Substitutions in a minibinder against a Sphingobium GST N-terminal domain-containing protein

The target was a GST N-terminal domain-containing protein from Sphingobium.

Target sequence: MPGACSGVAMIALEEAGLDYEDRVINIFAGEQRSASYLSVNPKGKVPALRFDGCLITEGAGILIFIDEQYPEARLLPSGNAAQKAQYRSDLIWCSNTLHPLARSIMMPDRIAPGAPESARAVAIEQLRDILASSSGRFPEWWNGRDWSITDAYVAWCLGLAVLGGFDLASFPEVQSYLERAGRRESARRARSRERAALADAGIQLPPGFSL

Starting minibinder: MSLSELFNFLLYFLFSFFFFSFEQMEEIKEFRKGDYTEEDVEKFFAKLIEISEEEERERERERERE

A model of the two together, with the target as the first chain:
């Protein structure tokens, strides 16, 4: 099951100017559940970051780690311990609130096989409430005047919801926000690199989609 | 799974690795409105790839002007 925010982790690595190796895991073939992958990551999920022999899992955890290791990249704003906790909590909130809502909009049959339309409708209403209550963040960036990795994560989650059919007609400032987030150079570099990695990996689509 | 479920799964898979551009998002929105076949889905993903390639070529031309 895709659902990892691999692109957001890549954006963070690009912002930090890090040299990294990108491995594409073929979830169509269940590779994330293979014995070879489970020996690396027993959780059987993506993304995962290997650093100095340590495996770091969960997308929000990876982002927090990169920010701590490379503070000069300013992935999150500077601040005292409480302010830093607030910034990190928003990354966790993306992982445990925004992403699941977007997933329910995108793949309701996998979330609620017996009632997919109801699950989708509830997720849409909850996401609309979130956008309304967060409306002040979208004219600029989530944490103020400067971009942070939180914007990449929010944009990824909202982009997934839009892919699932979430309507932005009532939220024109969100539409502008997503466009601005996509124009960031680290986002463009990450996109280009992941596209190349998918091509090099030779990922085969399910039968009927071999291109 | 149904054709629409497969389409969404493929989109989700690709989006997990990289964001789609605004042009690609608009093409996806319009494609969903129509009645499409499996052949149409195959052609559509080829179109999404072509859009990505043209955007990269245009970015290269922009760098030449700087």
């Amino acid at each position: 099951m895709p659902g990892a925010c691999s692109g957001v982790a890549m954006i963070a690595l690009e912002e930090a100017g890090l040299d990294y190796e990108d491995r594409v895991i073929n979830i169509f073939a269940g590779e994330q559940r293979s014995a070879s992958y489970l020996s690396v990551n027993p959780k059987g999920k993506v993304p995962a970051l290997r650093f100095d022999g340590c495996l770091i899992t969960e997308g929000a955890g990876i982002l927090i780690f990169i920010d701590e290791q490379y503070p000069e990249a300013r992935l999150l704003p500077s601040g005292n311990a409480a302010q830093k906790a607030q910034y990190r909590s928003d990354l966790i909130w993306c992982s445990n609130t925004l992403h699941p809502l977007a997933r329910s909009i995108m793949m309701p049959d996998r979330i609620a096989p017996g009632a997919p339309e109801s699950a989708r409708a509830v997720a849409i209403e909850q996401l609309r409430d979130i956008l309304a209550s967060s409306s002040g963040r979208f004219p600029e960036w989530w944490n103020g005047r400067d971009w942070s990795i939180t914007d990449a994560y929010v944009a990824w989650c909202l982009g997934l919801a839009v892919l699932g059919g979430f309507d932005l007609a009532s939220f024109p400032e969100v539409q502008s926000y997503l466009e601005r987030a996509g124009r960031r150079e680290s986002a463009r570099r990450a996109r280009s690199r992941e596209r190349a990695a998918l091509a090099d990996a030779g990922i085969q689509l399910p039968p009927g989609f071999s291109l | 799974m149904s054709l629409s479920e497969l389409f969404n799964f493929l989109l989700y898979f690709l989006f997990s690795f990289f964001f789609f551009s605004f042009e690609q998002m608009e093409e996806i929105k319009e494609f969903r409105k129509g009645d499409y076949t499996e052949e149409d889905v195959e052609k559509f993903f080829a179109k999404l790839i072509e859009i990505s390639e043209e955007e990269e070529r245009e970015r290269e031309r922009e760098r030449e002007r700087e």

All structures and outcomes below were computed rather than measured, and remain unverified predictions.

1. With N8D and E53F, the binder likely ranked below the starting design, which remained the working design. In the binder's first helix, N8 had rested against target M106, while E53 in the third helix had only grazed target R195. The variant could not be placed reliably on the target. A new charge beside a nonpolar methionine may have been unfavorable, but either substitution could have been responsible.

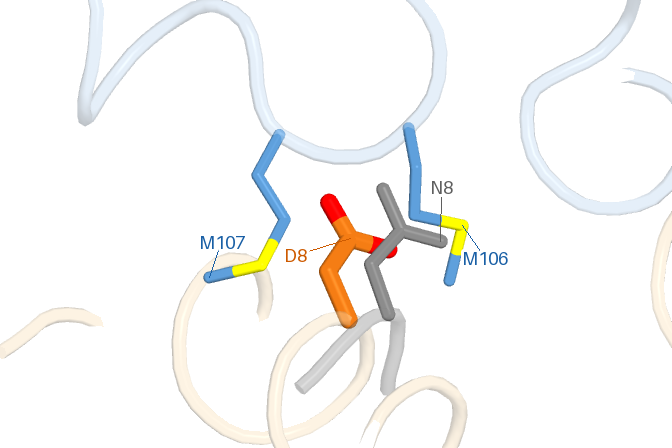
The N8D site beside target M106 and M107, with the old side chain in gray, the new one in orange and target residues in blue. Here and below, any dashes link polar atoms that lie close in one sampled model; the discussion ignores those that don't recur across predictions.

2. The E38Q variant's affinity was estimated to be close to that of the working design, and it was not retained. Binder E38, in the third helix, lay against F209 in the target's C-terminal loop. Glutamine preserved that contact and added a hydrogen bond to the backbone of target G208. Losses elsewhere, including the backbone hydrogen bond from binder F19 to target R191, may have offset this gain.

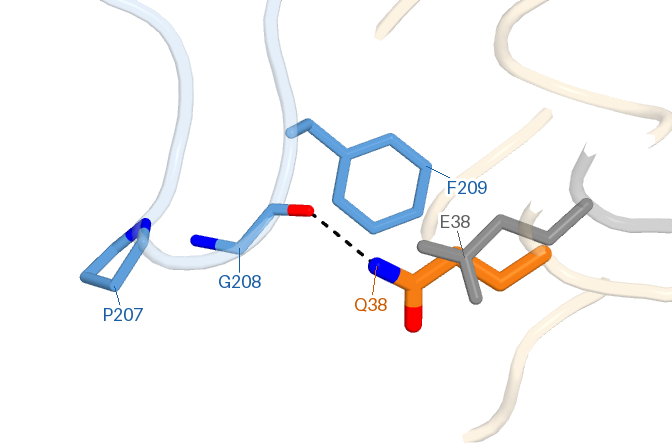
The E38Q substitution with target P207, G208 and F209.

3. When F19L was introduced, the complex was predicted to be about as tight as before, and phenylalanine was kept. From the loop after the binder's first helix, F19 had pressed against target I11, A155 and W156 and formed a backbone hydrogen bond to R191. The smaller leucine only brushed target I11, W156, A187 and R191. That so much contact could be lost at little apparent cost suggested that this ring was not an essential anchor.

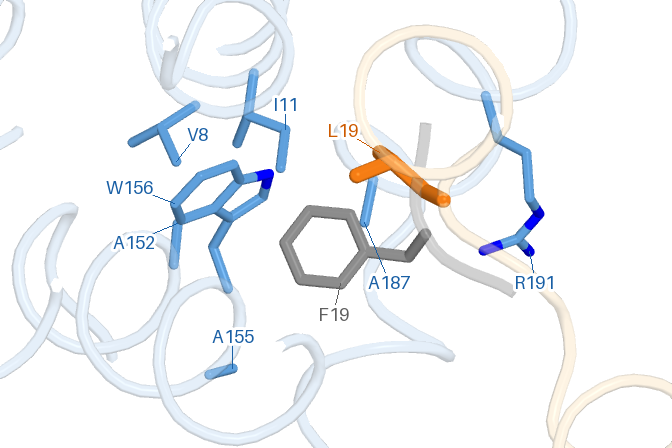
The F19L substitution among target residues including I11, A155, W156, A187 and R191.

4. For variant F15M, computed affinity roughly matched that of the working design, which stayed unchanged. Binder F15, late in the first helix, occupied a site formed by target W156, G159, L160 and L163, with a backbone hydrogen bond to W156. Methionine reproduced all of these interactions. Its flexible, nonpolar chain could apparently stand in for the ring without offering anything more.

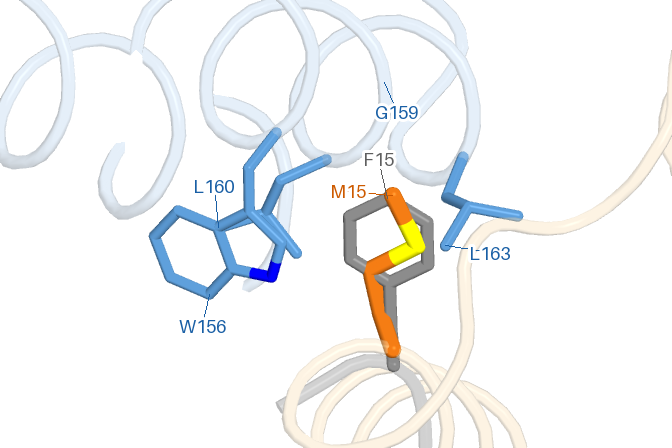
The F15M substitution with target W156, G159, L160 and L163.

5. With M25E, predicted binding deteriorated, and the variant was set aside. M25, in the binder's second helix, had covered target G159, V162 and L163, and with glutamate no dependable binding geometry emerged. This nonpolar patch suits methionine but offers no side chain to pair with a carboxylate, so the cost of removing water from the charge was a plausible cause.

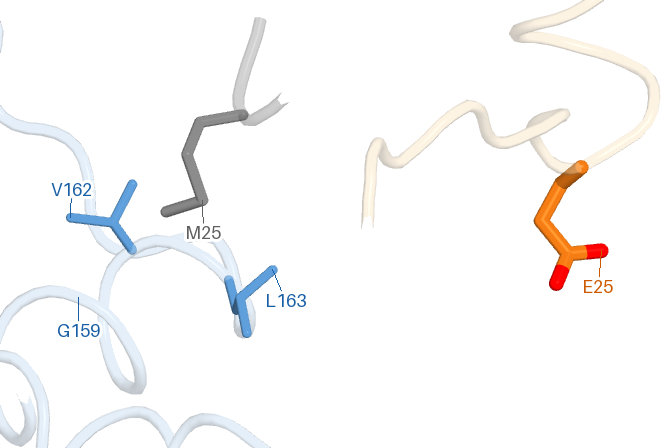
The M25E variant laid onto the earlier design's pose, with target G159, V162 and L163.

6. A binder carrying Y12V and E42Y was expected to bind about as strongly as the working design, and neither substitution was adopted. Y12, in the first helix, had hydrogen-bonded to target H99 and touched a broad surface including R103, M106, M107, W156 and L160. Valine reached only M106, M107 and L160. In the third helix, E42 had scarcely met target F209, whereas tyrosine lay along P207, G208 and F209 and hydrogen-bonded to the P207 backbone. Gains at one site may have balanced losses at the other, but the binder also shifted on the target, and the effects could not be separated.

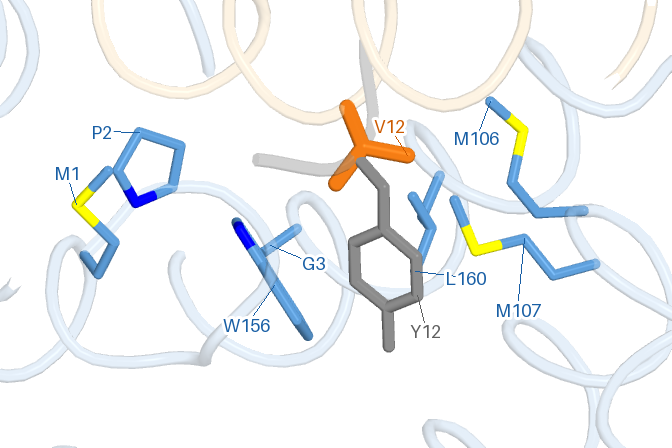
The Y12V site with target residues including P2, G3, M106, M107, W156 and L160.

7. With F20M, the binder likely ranked alongside the working design, so F20 stayed. This residue, in the loop between the binder's first and second helices, touched target L163, and methionine did the same. Minor gains and losses elsewhere had no clear net effect. Nonpolar contact with the leucine evidently did not require an aromatic ring here.

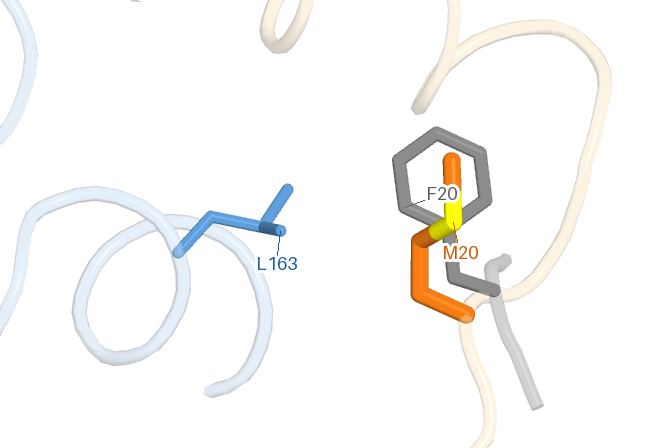
The F20M substitution beside target L163.

8. The R32F variant's affinity was estimated to be lower than that of the working design, and arginine was retained. From the binder's second helix, R32 had formed a hydrogen bond to the backbone of target L163. The variant's position on the target was uncertain. A phenyl ring cannot donate such a bond, which may explain why added hydrophobicity did not help even next to a leucine.

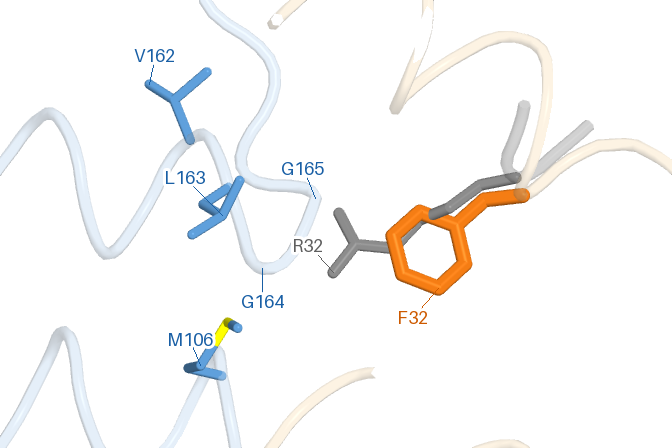
The R32F substitution with target M106, V162, L163, G164 and G165.

9. When F15L and E42D were introduced together, the modelled complex was weaker, and both were discarded. Binder F15 had filled the site at target W156, G159, L160 and L163, while binder E42 made only glancing contact with target F209. No trustworthy arrangement was obtained for the variant. Branched leucine might have fitted less well than phenylalanine or flexible methionine, but aspartate also favors helices less than glutamate does, and neither substitution was tested alone.

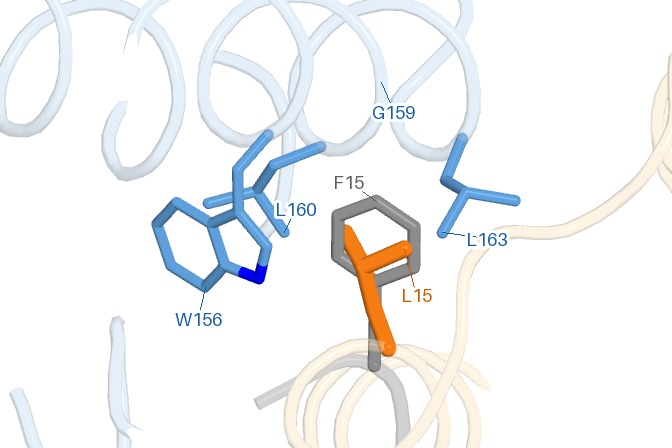
The F15L site with target W156, G159, L160 and L163.

10. For variant E5F, predicted affinity decreased relative to the working design, which was kept. E5, near the start of the binder's first helix, lay against target D109, placing like charges close together. Removing that repulsion might have seemed helpful, yet the phenylalanine variant had no well-defined placement. The contacts did not explain the result, although a large nonpolar ring is itself a poor partner for aspartate.

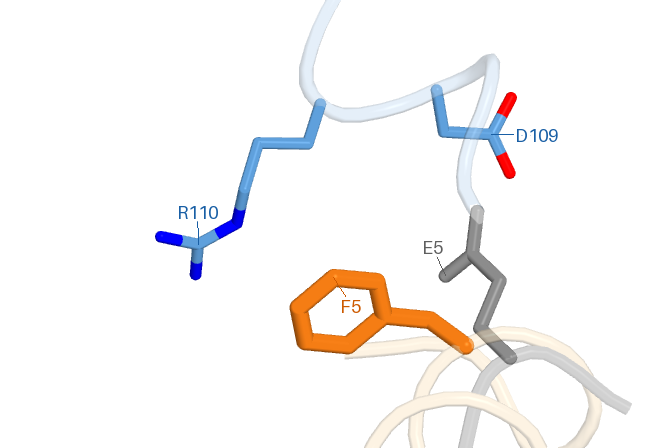
The E5F substitution near target D109 and R110.

11. With R59Y, predicted binding improved, and the variant became the working design. R59, in the binder's third helix, had formed a salt bridge with target E185 and rested against R188. Tyrosine engaged E185 through a hydrogen bond, kept the R188 contact and also reached S192, while binder E62 gained a salt bridge with target R188. A neutral ring with a polar tip probably suited this arginine-rich target helix better than another positive charge.

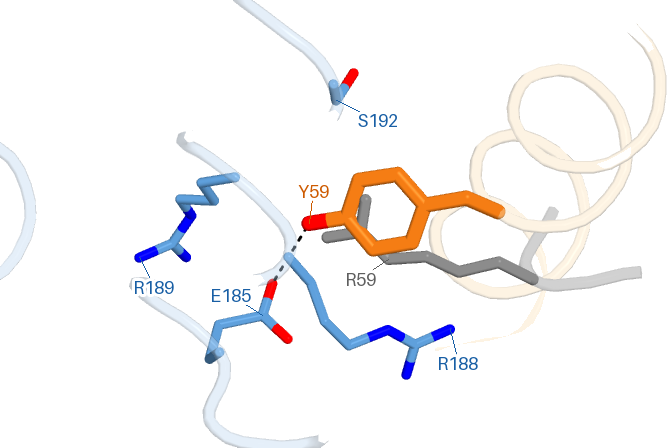
The R59Y substitution with target E185, R188, R189 and S192.

12. The binder carrying Y12R was expected to bind more weakly than the new working design, and Y12 was retained. In that design, the tyrosine hydrogen-bonded to target H99 and lay against R103, M106, M107 and L160. With arginine, the binder could not be positioned with confidence. Since uncharged valine had been tolerated, albeit alongside E42Y, the likelier problem was a positive charge near target R103 in otherwise largely nonpolar surroundings.

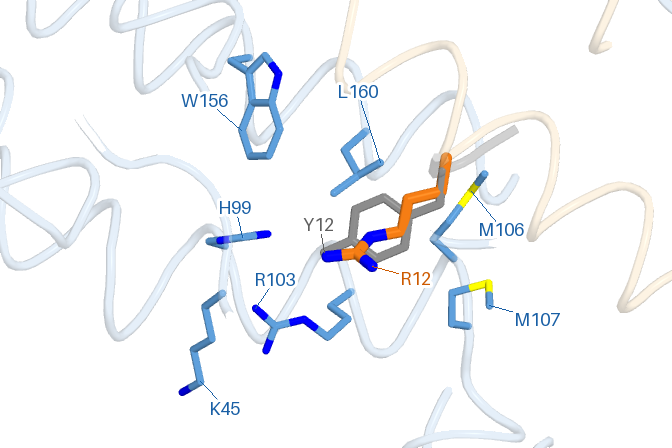
The Y12R substitution among target residues including H99, R103, M106, M107 and L160.

13. With F15H, the binder likely ranked far above the working design, and the substitution was carried forward. Histidine kept the phenylalanine's contacts with target W156, G159, L160 and L163, as well as its backbone hydrogen bond to W156. It also added hydrogen bonds to the backbone of target W156 and L160. Nearby, binder F18 moved from target L198 toward G7 and I11. The gain plausibly came from a ring that both filled the site and satisfied backbone polar groups, which phenylalanine, methionine and leucine side chains could not do.

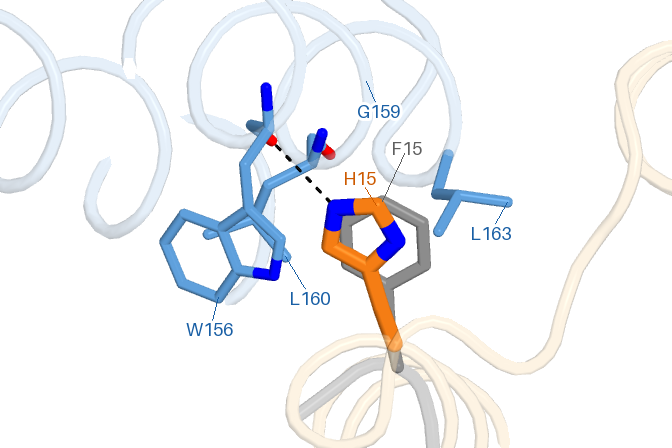
The F15H substitution with target W156, G159, L160 and L163.

14. The F13R variant's affinity was estimated to be far lower than that of the working design, and it was rejected. F13, in the binder's first helix, had sat in a hydrophobic cluster of target I27, F28, L198, I203 and L205. Arginine kept only the I27 contact. Neighboring binder residues also lost contacts, F9 with target I27 and F28, and L10 with target F209. The ring therefore appeared to support a larger nonpolar interface that a charged chain could not maintain.

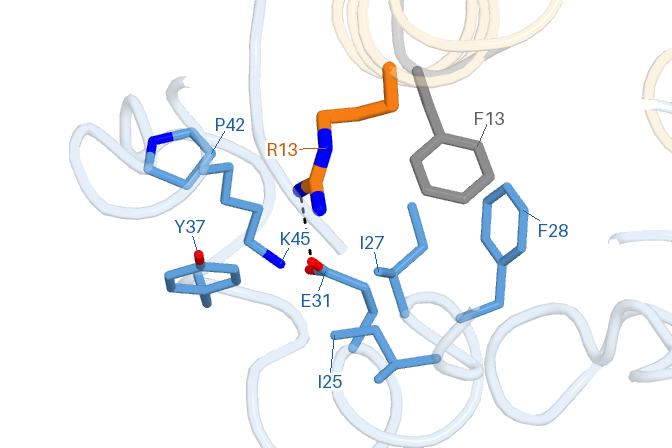
The F13R substitution with target residues including I25, I27, F28 and E31.

15. When S16M and I49Y were introduced, the complex was predicted to be tighter, and both were retained. At the end of the binder's first helix, methionine preserved the serine's backbone hydrogen bond with target G7 and added contact with W156. In the third helix, I49 had touched target L211, whereas tyrosine hydrogen-bonded to the backbone of L205. Binder L14 and F45 also gained contacts with target L205 and P206, respectively, although some other first-helix contacts were lost and binder R63 approached the like-charged target R189. Better nonpolar coverage and the new hydrogen bond could both have helped, so neither substitution could be credited alone.

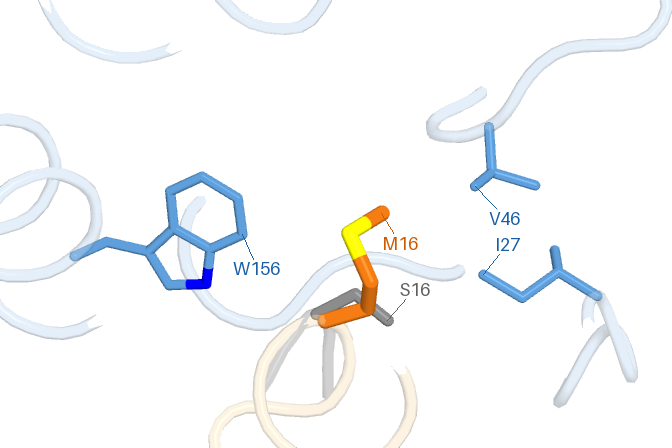
The S16M site with target I27, V46 and W156.

The best design combined F15H, S16M, I49Y and R59Y. It was predicted to bind far better than the starting design, with a confidently modelled interface.

Final minibinder: MSLSELFNFLLYFLHMFFFFSFEQMEEIKEFRKGDYTEEDVEKFFAKLYEISEEEEREYERERERE

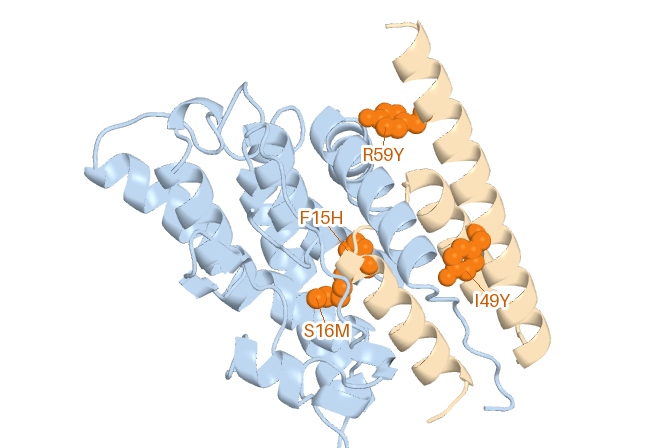
The whole final complex, with the target in pale blue, the binder in pale orange and the side chains that differ from the start as orange spheres.

Overall, the predictions favored a nonpolar interface supplemented by well-placed hydrogen bonds. On the binder's first helix, they favored phenylalanine at position 13 for the cluster around target I27, F28 and L205, and histidine at 15 for the backbone of target W156 and L160. Position 12 suited an uncharged residue, with tyrosine reaching target H99. On the second helix, they favored a nonpolar side chain at 25 against target G159 and V162, and a hydrogen-bond donor at 32 for the L163 backbone. Tyrosine was preferred at 59 beside target E185 and R188, while methionine at 16 and tyrosine at 49 were supported only as a pair. Binder positions 19, 20 and 38 tolerated conservative substitutions. The predictions argued against arginine at 12 or 13, glutamate at 25, and phenylalanine in place of E5 or R32, and against the pairs N8D with E53F and F15L with E42D.